Mutations in a minibinder against an Actinomycetes MmcQ/YjbR protein

The starting design is a helical minibinder of 80 residues that lays its first helix across a DNA-binding protein of the MmcQ/YjbR family from Actinomycetes. Nothing here is measured experimentally; structures and binding effects alike are computational predictions.

Target sequence: MAVTYAQVREWVLALPGTREVMVEQWGHPTLRVGDKMIAGGAPDSPTMSVKATREEQAELIAGAPQTYAVADYVGRYGWVRVDLASADPEELHQVVVEAWRRTAPKRLVKEYESGQH

Starting design: QLTPRQRERIRIFYVFFILRDAANDEDASPEERRANRALQREFLERVRREGLGPRFVAALAAFVVFSPAKERAVLDAIRE

Modelled complex:
Amino acid sequence: MAVTYAQVREWVLALPGTREVMVEQWGHPTLRVGDKMIAGGAPDSPTMSVKATREEQAELIAGAPQTYAVADYVGRYGWVRVDLASADPEELHQVVVEAWRRTAPKRLVKEYESGQH
Amino acid sequence: QLTPRQRERIRIFYVFFILRDAANDEDASPEERRANRALQREFLERVRREGLGPRFVAALAAFVVFSPAKERAVLDAIRE
């Protein structure tokens, strides 16, 4: 099944401290934990941008160059542009969870991961 | 329906938001933070020269420290 913006939104909003900002009124919603952006896109766009590390960015592109590319302007910070139609849902879900884990306050991450045991 | 100018303003805001996050990243080294702040300033200087409107540029420049009110001001200026 092709991934959609709505699916990525659901994955992000299931994680603690997250929110969606700039819905329909502004045309470019952002998915955030606290005040920091971890993903963004437009609901009808075929692509999204997701935060990763430069190492992860290189690995994702090498493994699926039809799906992942260096994000314009911000790729130096590890951001990837994702073609949602070709993305593997399980892989992209993990990319999103890792973006959250690296960006969220560390005590929030510890509490979340302790509760999953 | 967004105009081309509004779309460009949105792209600029998206980039600036990420540069602001990088400039304030507590996990980055002091050297990295200094470099990221310099990139943020250079980006804003370039934007000032691109004719996207003085209200938009002023609102963007004020959005260095996160504030819901400042973010709303940028979004309002985008629609202008």

Along binder helix 1, Val15, Phe17, Ile18, Leu19 and Ala22 cover a largely hydrophobic surface that includes target Met37, Tyr73, Val74, Tyr77 and Trp79, while binder Asp21 hydrogen-bonds to the Met37 backbone. Around this patch, binder Asp27 and Glu71 form salt bridges with target Lys106 and Arg32, respectively. Each mutant is compared with the parent sequence, meaning the best design up to that point.

The first mutant is I10A+I18V. Binder Ile10 rests against target His28, and binder Ile18 against target Met37, Val74 and Trp79. If I had to sum up the prediction in a word, it'd be neutral. Ala10 still reaches His28, while Val18 gives up only Met37, so both positions seem to tolerate a smaller side chain. Neither mutation is kept.

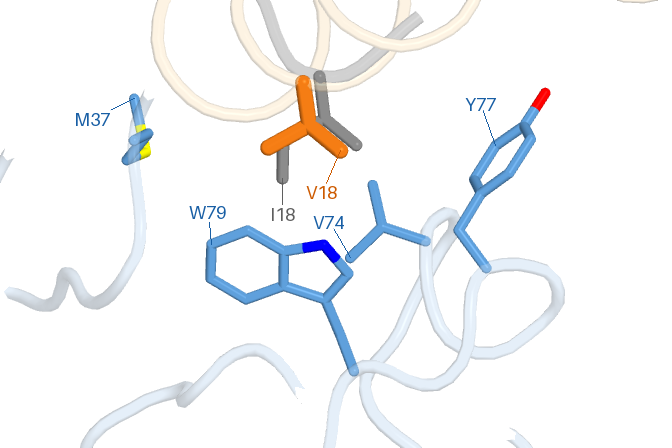
I18V is shown with the old side chain in gray, the new one in orange, and target Met37, Val74, Tyr77 and Trp79 in blue. These views use one predicted model apiece and draw its polar contacts as dashes; the text follows the consensus of the predictions, so the two can differ.

I18V alone shortens the same side chain beside target Met37, Val74 and Trp79. Applied to the parent sequence, it is predicted to be binding-neutral and is not retained. Valine again keeps Val74 and Trp79, and binder Ile10 picks up target Trp26. The lost contact with Met37 appears dispensable.

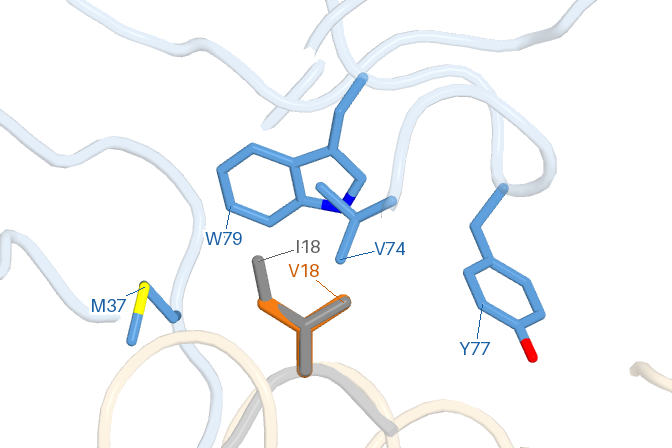
I18V is shown among target Met37, Val74, Tyr77 and Trp79.

I18Y puts an aromatic ring where isoleucine meets target Met37, Val74 and Trp79. Carrying it, the design is predicted to bind more weakly than the parent sequence, so Ile18 stays. The mutant cannot be placed reliably on the target. Since valine is tolerated, tyrosine is probably too bulky or too polar for this site.

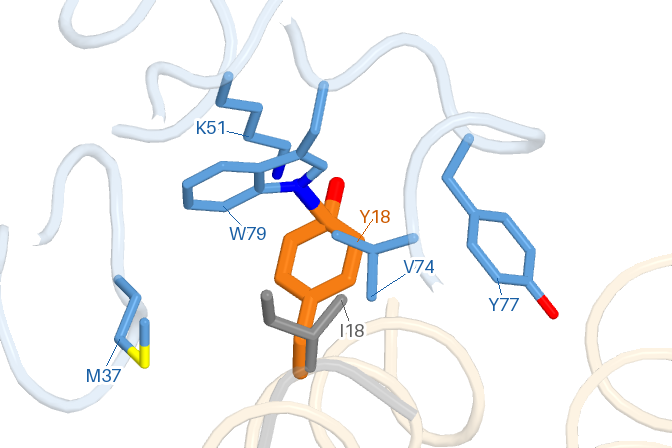
I18Y is shown with target Met37, Lys51, Val74, Tyr77 and Trp79.

A22G removes the helix 1 methyl group that lies against target Tyr77. In a word, the computed effect is neutral. Glycine only grazes the ring, but binder Leu39 now contacts it, which may make up the difference. Ala22 is retained.

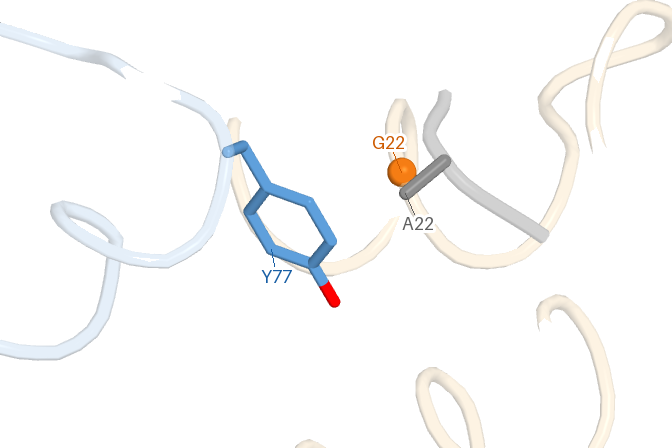
A22G is shown beside target Tyr77.

N36K replaces a helix 2 asparagine that also leans on target Tyr77. In the parent sequence, this mutation leaves predicted binding about the same and is set aside. The lysine finds no lasting partner, and binder Ala22 loses touch with Tyr77, suggesting that neither contact contributes much.

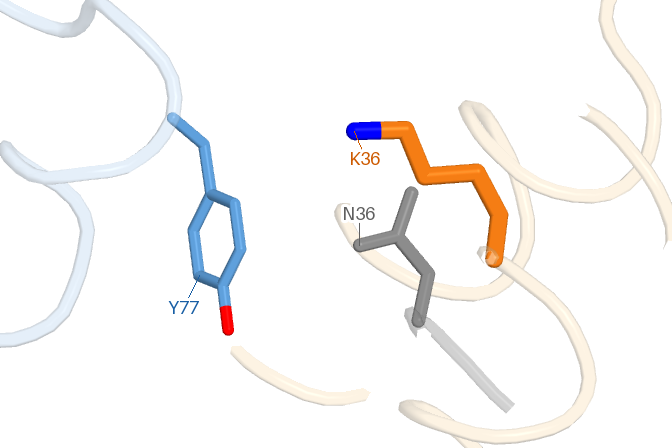
N36K is shown beside target Tyr77.

F66P changes a binder loop residue whose ring sits against target Asp35. With proline there, the design is expected to bind much as the parent sequence does. Proline hardly reaches Asp35, while hydrogen bonds appear from binder Tyr14 to the target Pro29 backbone and from binder Asn36 to target Tyr77. These may offset the missing ring. The mutation is not carried forward.

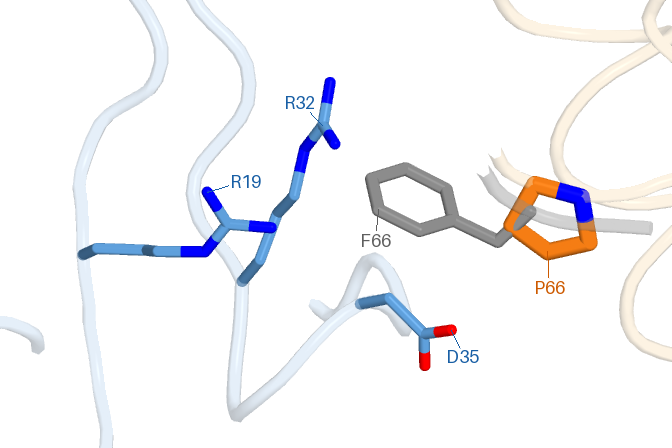
F66P is shown with target Arg19, Arg32 and Asp35.

I10E places an acid in helix 1, where isoleucine touches target His28. My one-word summary of the prediction is neutral. Glu10 lies against target Trp26 and hydrogen-bonds to the side chain and backbone of His28, and binder Arg11 gains target Tyr73. The cost of stripping water from a carboxylate may cancel these gains. Ile10 stays.

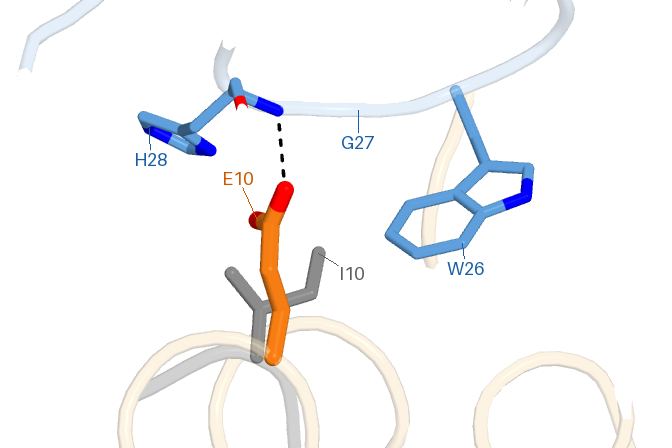
I10E is shown with target Trp26, Gly27 and His28.

F66I+E71T alters both the loop contact with target Asp35 and the helix 4 salt bridge to target Arg32. Applied to the parent sequence, the pair disfavors predicted binding and is dropped. No dependable bound structure emerges. Threonine cannot form the salt bridge, and position 66 tolerates proline, so E71T is the likelier cause, though neither mutation is tested alone.

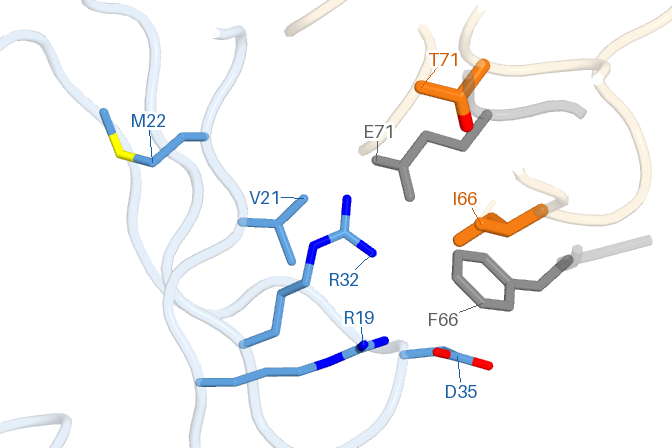
F66I+E71T is shown with target Arg19, Val21, Met22, Arg32 and Asp35.

F13E replaces a helix 1 phenylalanine that has no persistent contact with the target. Carrying it, the design is predicted to be a far weaker binder than the parent sequence, and Phe13 is kept. The mutant's placement is uncertain, and the original contacts do not explain the loss. The ring may support the binder's own fold, or occupy surroundings too hydrophobic for a charge.

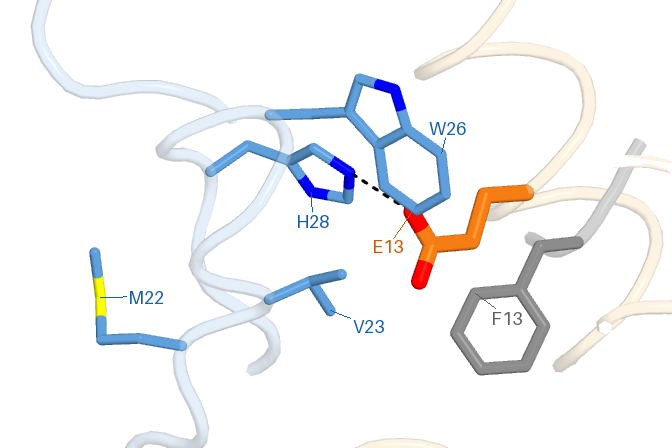
F13E is shown with target Met22, Val23, Trp26 and His28.

I10P introduces proline at the helix 1 position next to target His28. Summed up briefly, the prediction is far worse, and the mutation is discarded. There is no trustworthy model of the complex. Alanine and glutamate are both tolerated here, which points to the backbone: proline lacks an amide hydrogen and probably disrupts the main binding helix.

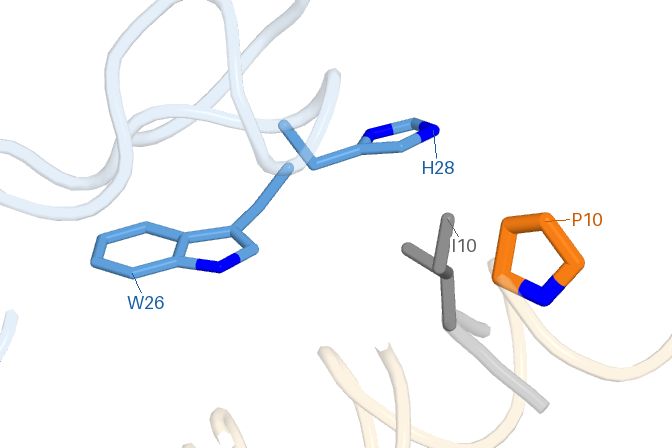
I10P is laid onto the earlier design's pose, beside target Trp26 and His28.

L39E+F66Y changes the helix 2 leucine that touches target Arg76 and the loop phenylalanine that touches target Asp35. Applied together, they favor predicted binding, and this mutant becomes the parent sequence. Glu39 stays against Arg76, adding a salt bridge to it and a hydrogen bond to target Tyr77. Tyr66 keeps Asp35 and hydrogen-bonds to target Arg19, while binder Arg11 gains target Tyr73. Both new side chains plausibly suit their polar neighbors, but this mutant cannot separate their contributions.

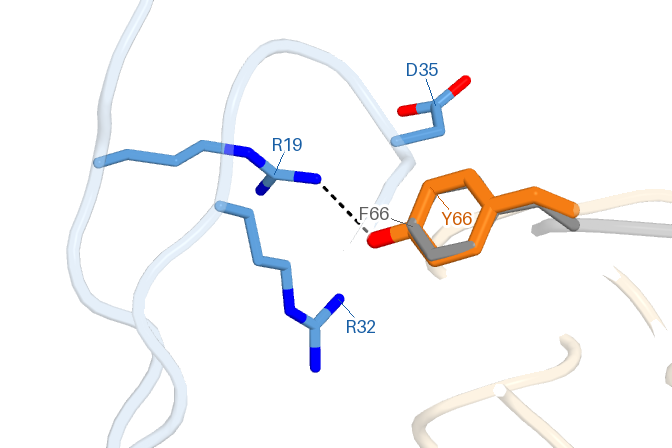
F66Y is shown with target Arg19, Arg32 and Asp35.

D21W+E71W exchanges two acids for tryptophans. Binder Asp21 touches target Lys36 and hydrogen-bonds to the target Met37 backbone, while binder Glu71 pairs with target Arg32. With both mutations, the design is expected to bind far more weakly than the parent sequence, which stands. No reliable binding geometry is found. Lost polar interactions and added bulk could each be responsible, at either position.

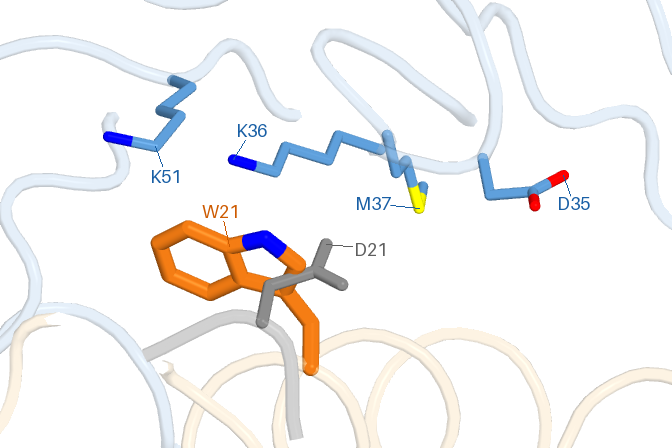
D21W is shown with target Asp35, Lys36, Met37 and Lys51.

The next mutant is F17M+I78R. In the parent sequence, binder Phe17 spans target Arg32, Asp35, Lys36 and Met37, and Ile78 in binder helix 4 meets target Trp26. In short, the computed result is far worse, and neither is kept. Met17 retains only Met37, Arg78 scarcely reaches Trp26, and binder Glu39 and Tyr66 lose their hydrogen bonds to the target. Poorer packing at either mutated site may loosen the wider interface.

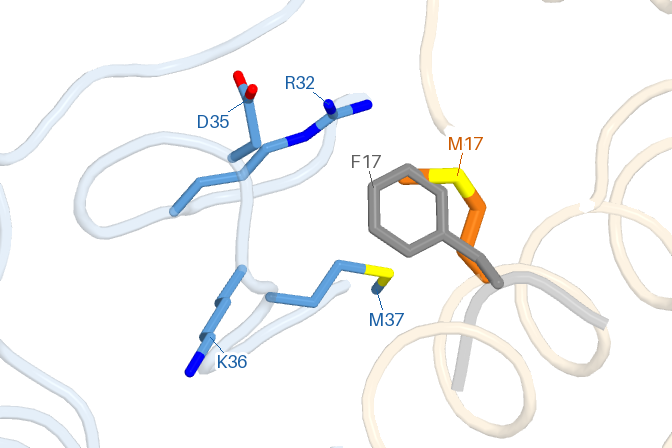
F17M is shown with target Arg32, Asp35, Lys36 and Met37.

I10V+F17S shrinks binder Ile10, now against target Trp26 and His28, and removes the ring spanning target Arg32, Asp35, Lys36 and Met37. Introduced into the parent sequence, the pair is predicted to disfavor binding and is dropped. Val10 keeps only His28, and Ser17 only Met37. Because position 10 accepts varied side chains, the missing ring is the more plausible cause.

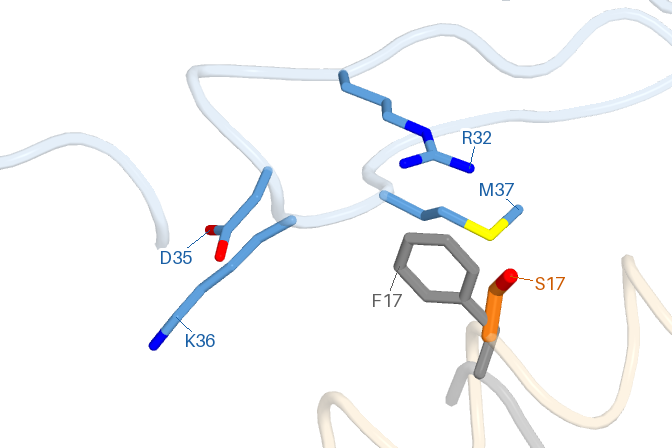
F17S is shown with target Arg32, Asp35, Lys36 and Met37.

F17V changes only that ring, with its contacts to target Arg32, Asp35, Lys36 and Met37. Carrying valine, the design is modelled as a weaker binder than the parent sequence, so Phe17 stays. Like methionine and serine, valine reaches just Met37. With the position now isolated, it seems that a broad, flat side chain is needed to cover this surface.

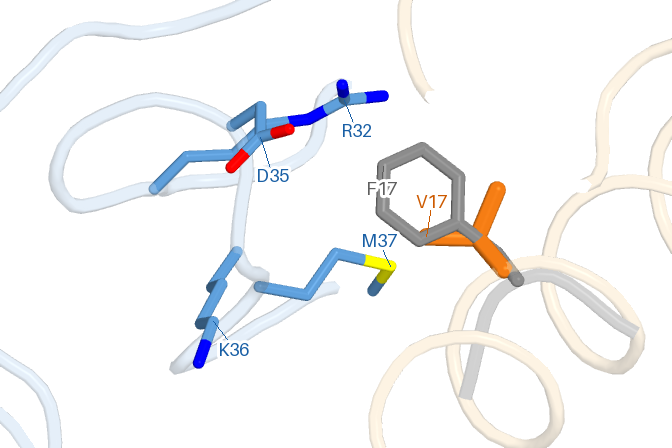
F17V is shown with target Arg32, Asp35, Lys36 and Met37.

E39L restores leucine where binder Glu39 forms a salt bridge with target Arg76 and a hydrogen bond with target Tyr77. If I had to give the prediction one word, it'd be neutral, and Glu39 remains. Leucine still touches Arg76 but makes neither polar interaction, so these may be worth little in water. This mutant differs from the start only by F66Y, suggesting that the tyrosine supplies most of the gain from L39E+F66Y.

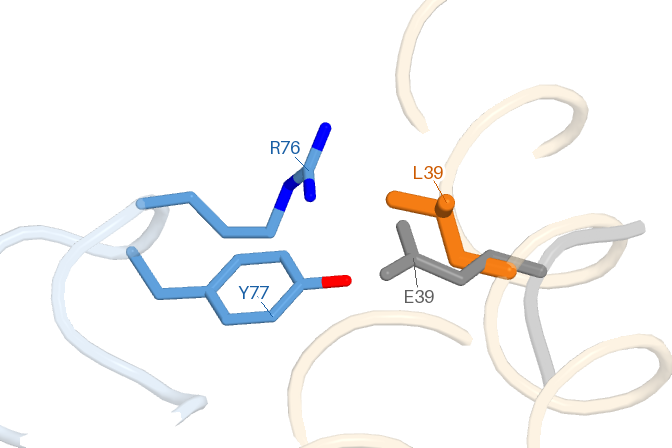
E39L is shown with target Arg76 and Tyr77.

R20W+E39N replaces Arg20 of binder helix 1, which hydrogen-bonds to the target Asp35 backbone, and the glutamate that engages target Arg76 and Tyr77. Applied to the parent sequence, the pair strongly disfavors predicted binding and is discarded. Trp20 makes no stable target contact, and Asn39 keeps only the bond to Tyr77. Binder Asp21 trades its hydrogen bond to the target Met37 backbone for a salt bridge with target Lys36, while binder Arg11 and Phe17 lose target Tyr73 and Asp35, respectively. Since leucine is tolerated at 39, R20W is the stronger suspect, though it is not isolated.

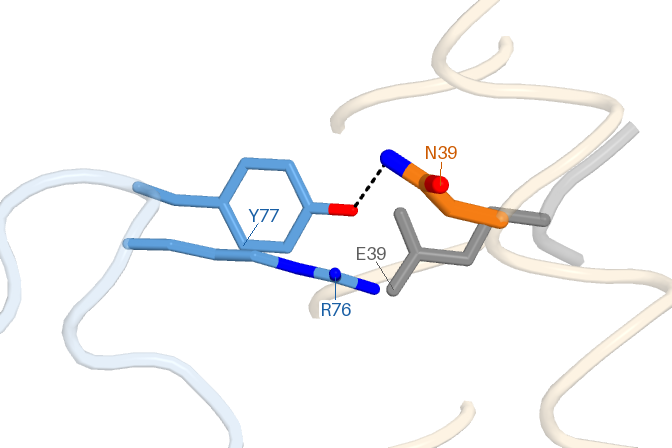
E39N is shown with target Arg76 and Tyr77.

D27N removes the charge from a binder loop aspartate that, in the current parent sequence, only brushes target Lys106. Carrying it, the design is predicted to be a stronger binder and becomes the parent sequence. Asn27 hydrogen-bonds to the target Arg102 backbone, and the backbone of binder Asn24 bonds to target Lys36, although binder Ile10 and Phe17 lose target His28 and Asp35, respectively. The likely advantage is that an amide can donate a hydrogen bond to a backbone carbonyl, which a carboxylate cannot.

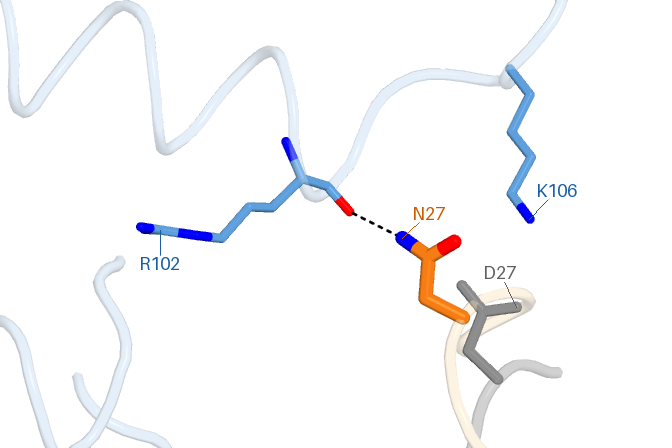
D27N is shown with target Arg102 and Lys106.

I10A trims the helix 1 isoleucine that now rests on target Trp26. In a word, the prediction is better, and the mutation is kept. Ala10 touches target Gln25, and its backbone hydrogen-bonds to Trp26. Binder Tyr14 and Ile18 gain target Val74 and Tyr77, respectively, and the backbone of binder Leu75 bonds to Gln25. A small, helix-favoring residue may let the surfaces settle closer. The earlier I10A+I18V is neutral, so the benefit may depend on the surrounding sequence.

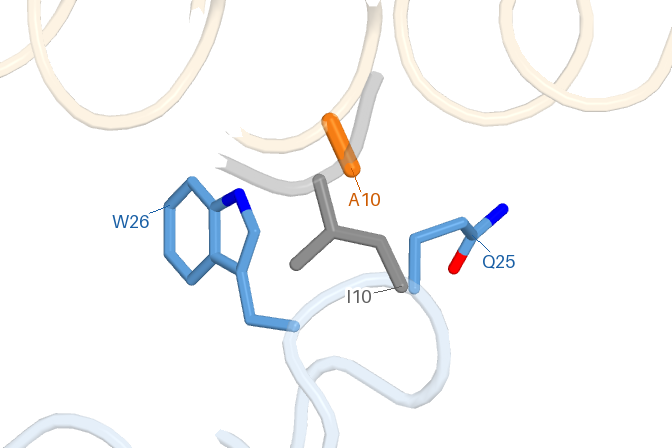
I10A is shown with target Gln25 and Trp26.

The best design overall carries I10A+D27N+L39E+F66Y. Its predicted binding is far better than that of the start, and its interface is modelled with confidence.

Final design: QLTPRQRERARIFYVFFILRDAANDENASPEERRANRAEQREFLERVRREGLGPRFVAALAAFVVYSPAKERAVLDAIRE

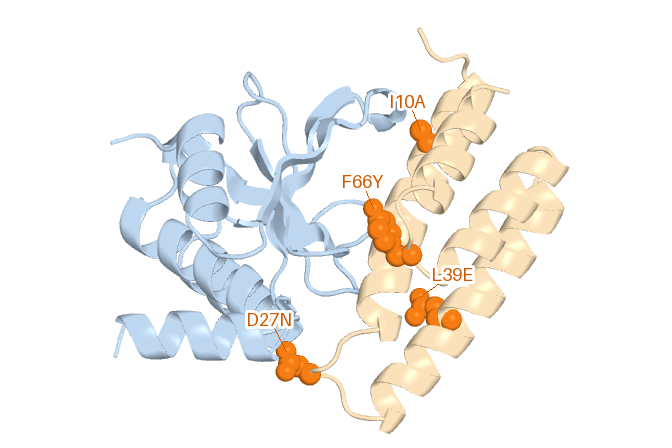
The whole final complex is shown with the target in pale blue, the binder in pale orange, and side chains that differ from the start as orange spheres.

The predictions favor an intact first helix with a hydrophobic face toward target Trp26, Met37, Tyr73, Val74, Tyr77 and Trp79. On the binder, that means phenylalanine at 17, isoleucine or valine at 18, and phenylalanine at 13, which meets target Trp26 in the final complex. Alanine is preferred at 10 in the final background.

Around that face, they favor asparagine at binder position 27, which in the final model bonds to target Lys106 and the Arg102 backbone. Tyrosine appears favored at 66, although its bond to target Arg19 is absent from that model. Binder Arg20, Asp21 and Glu71 are best retained, on the evidence of paired mutations only, while positions 22, 36 and 39 show some latitude. The changes to avoid in the binder, by these predictions, are proline at 10, an acid at 13, loss of the ring at 17, tyrosine at 18, and probably tryptophan in place of the charged residues bordering the hydrophobic face.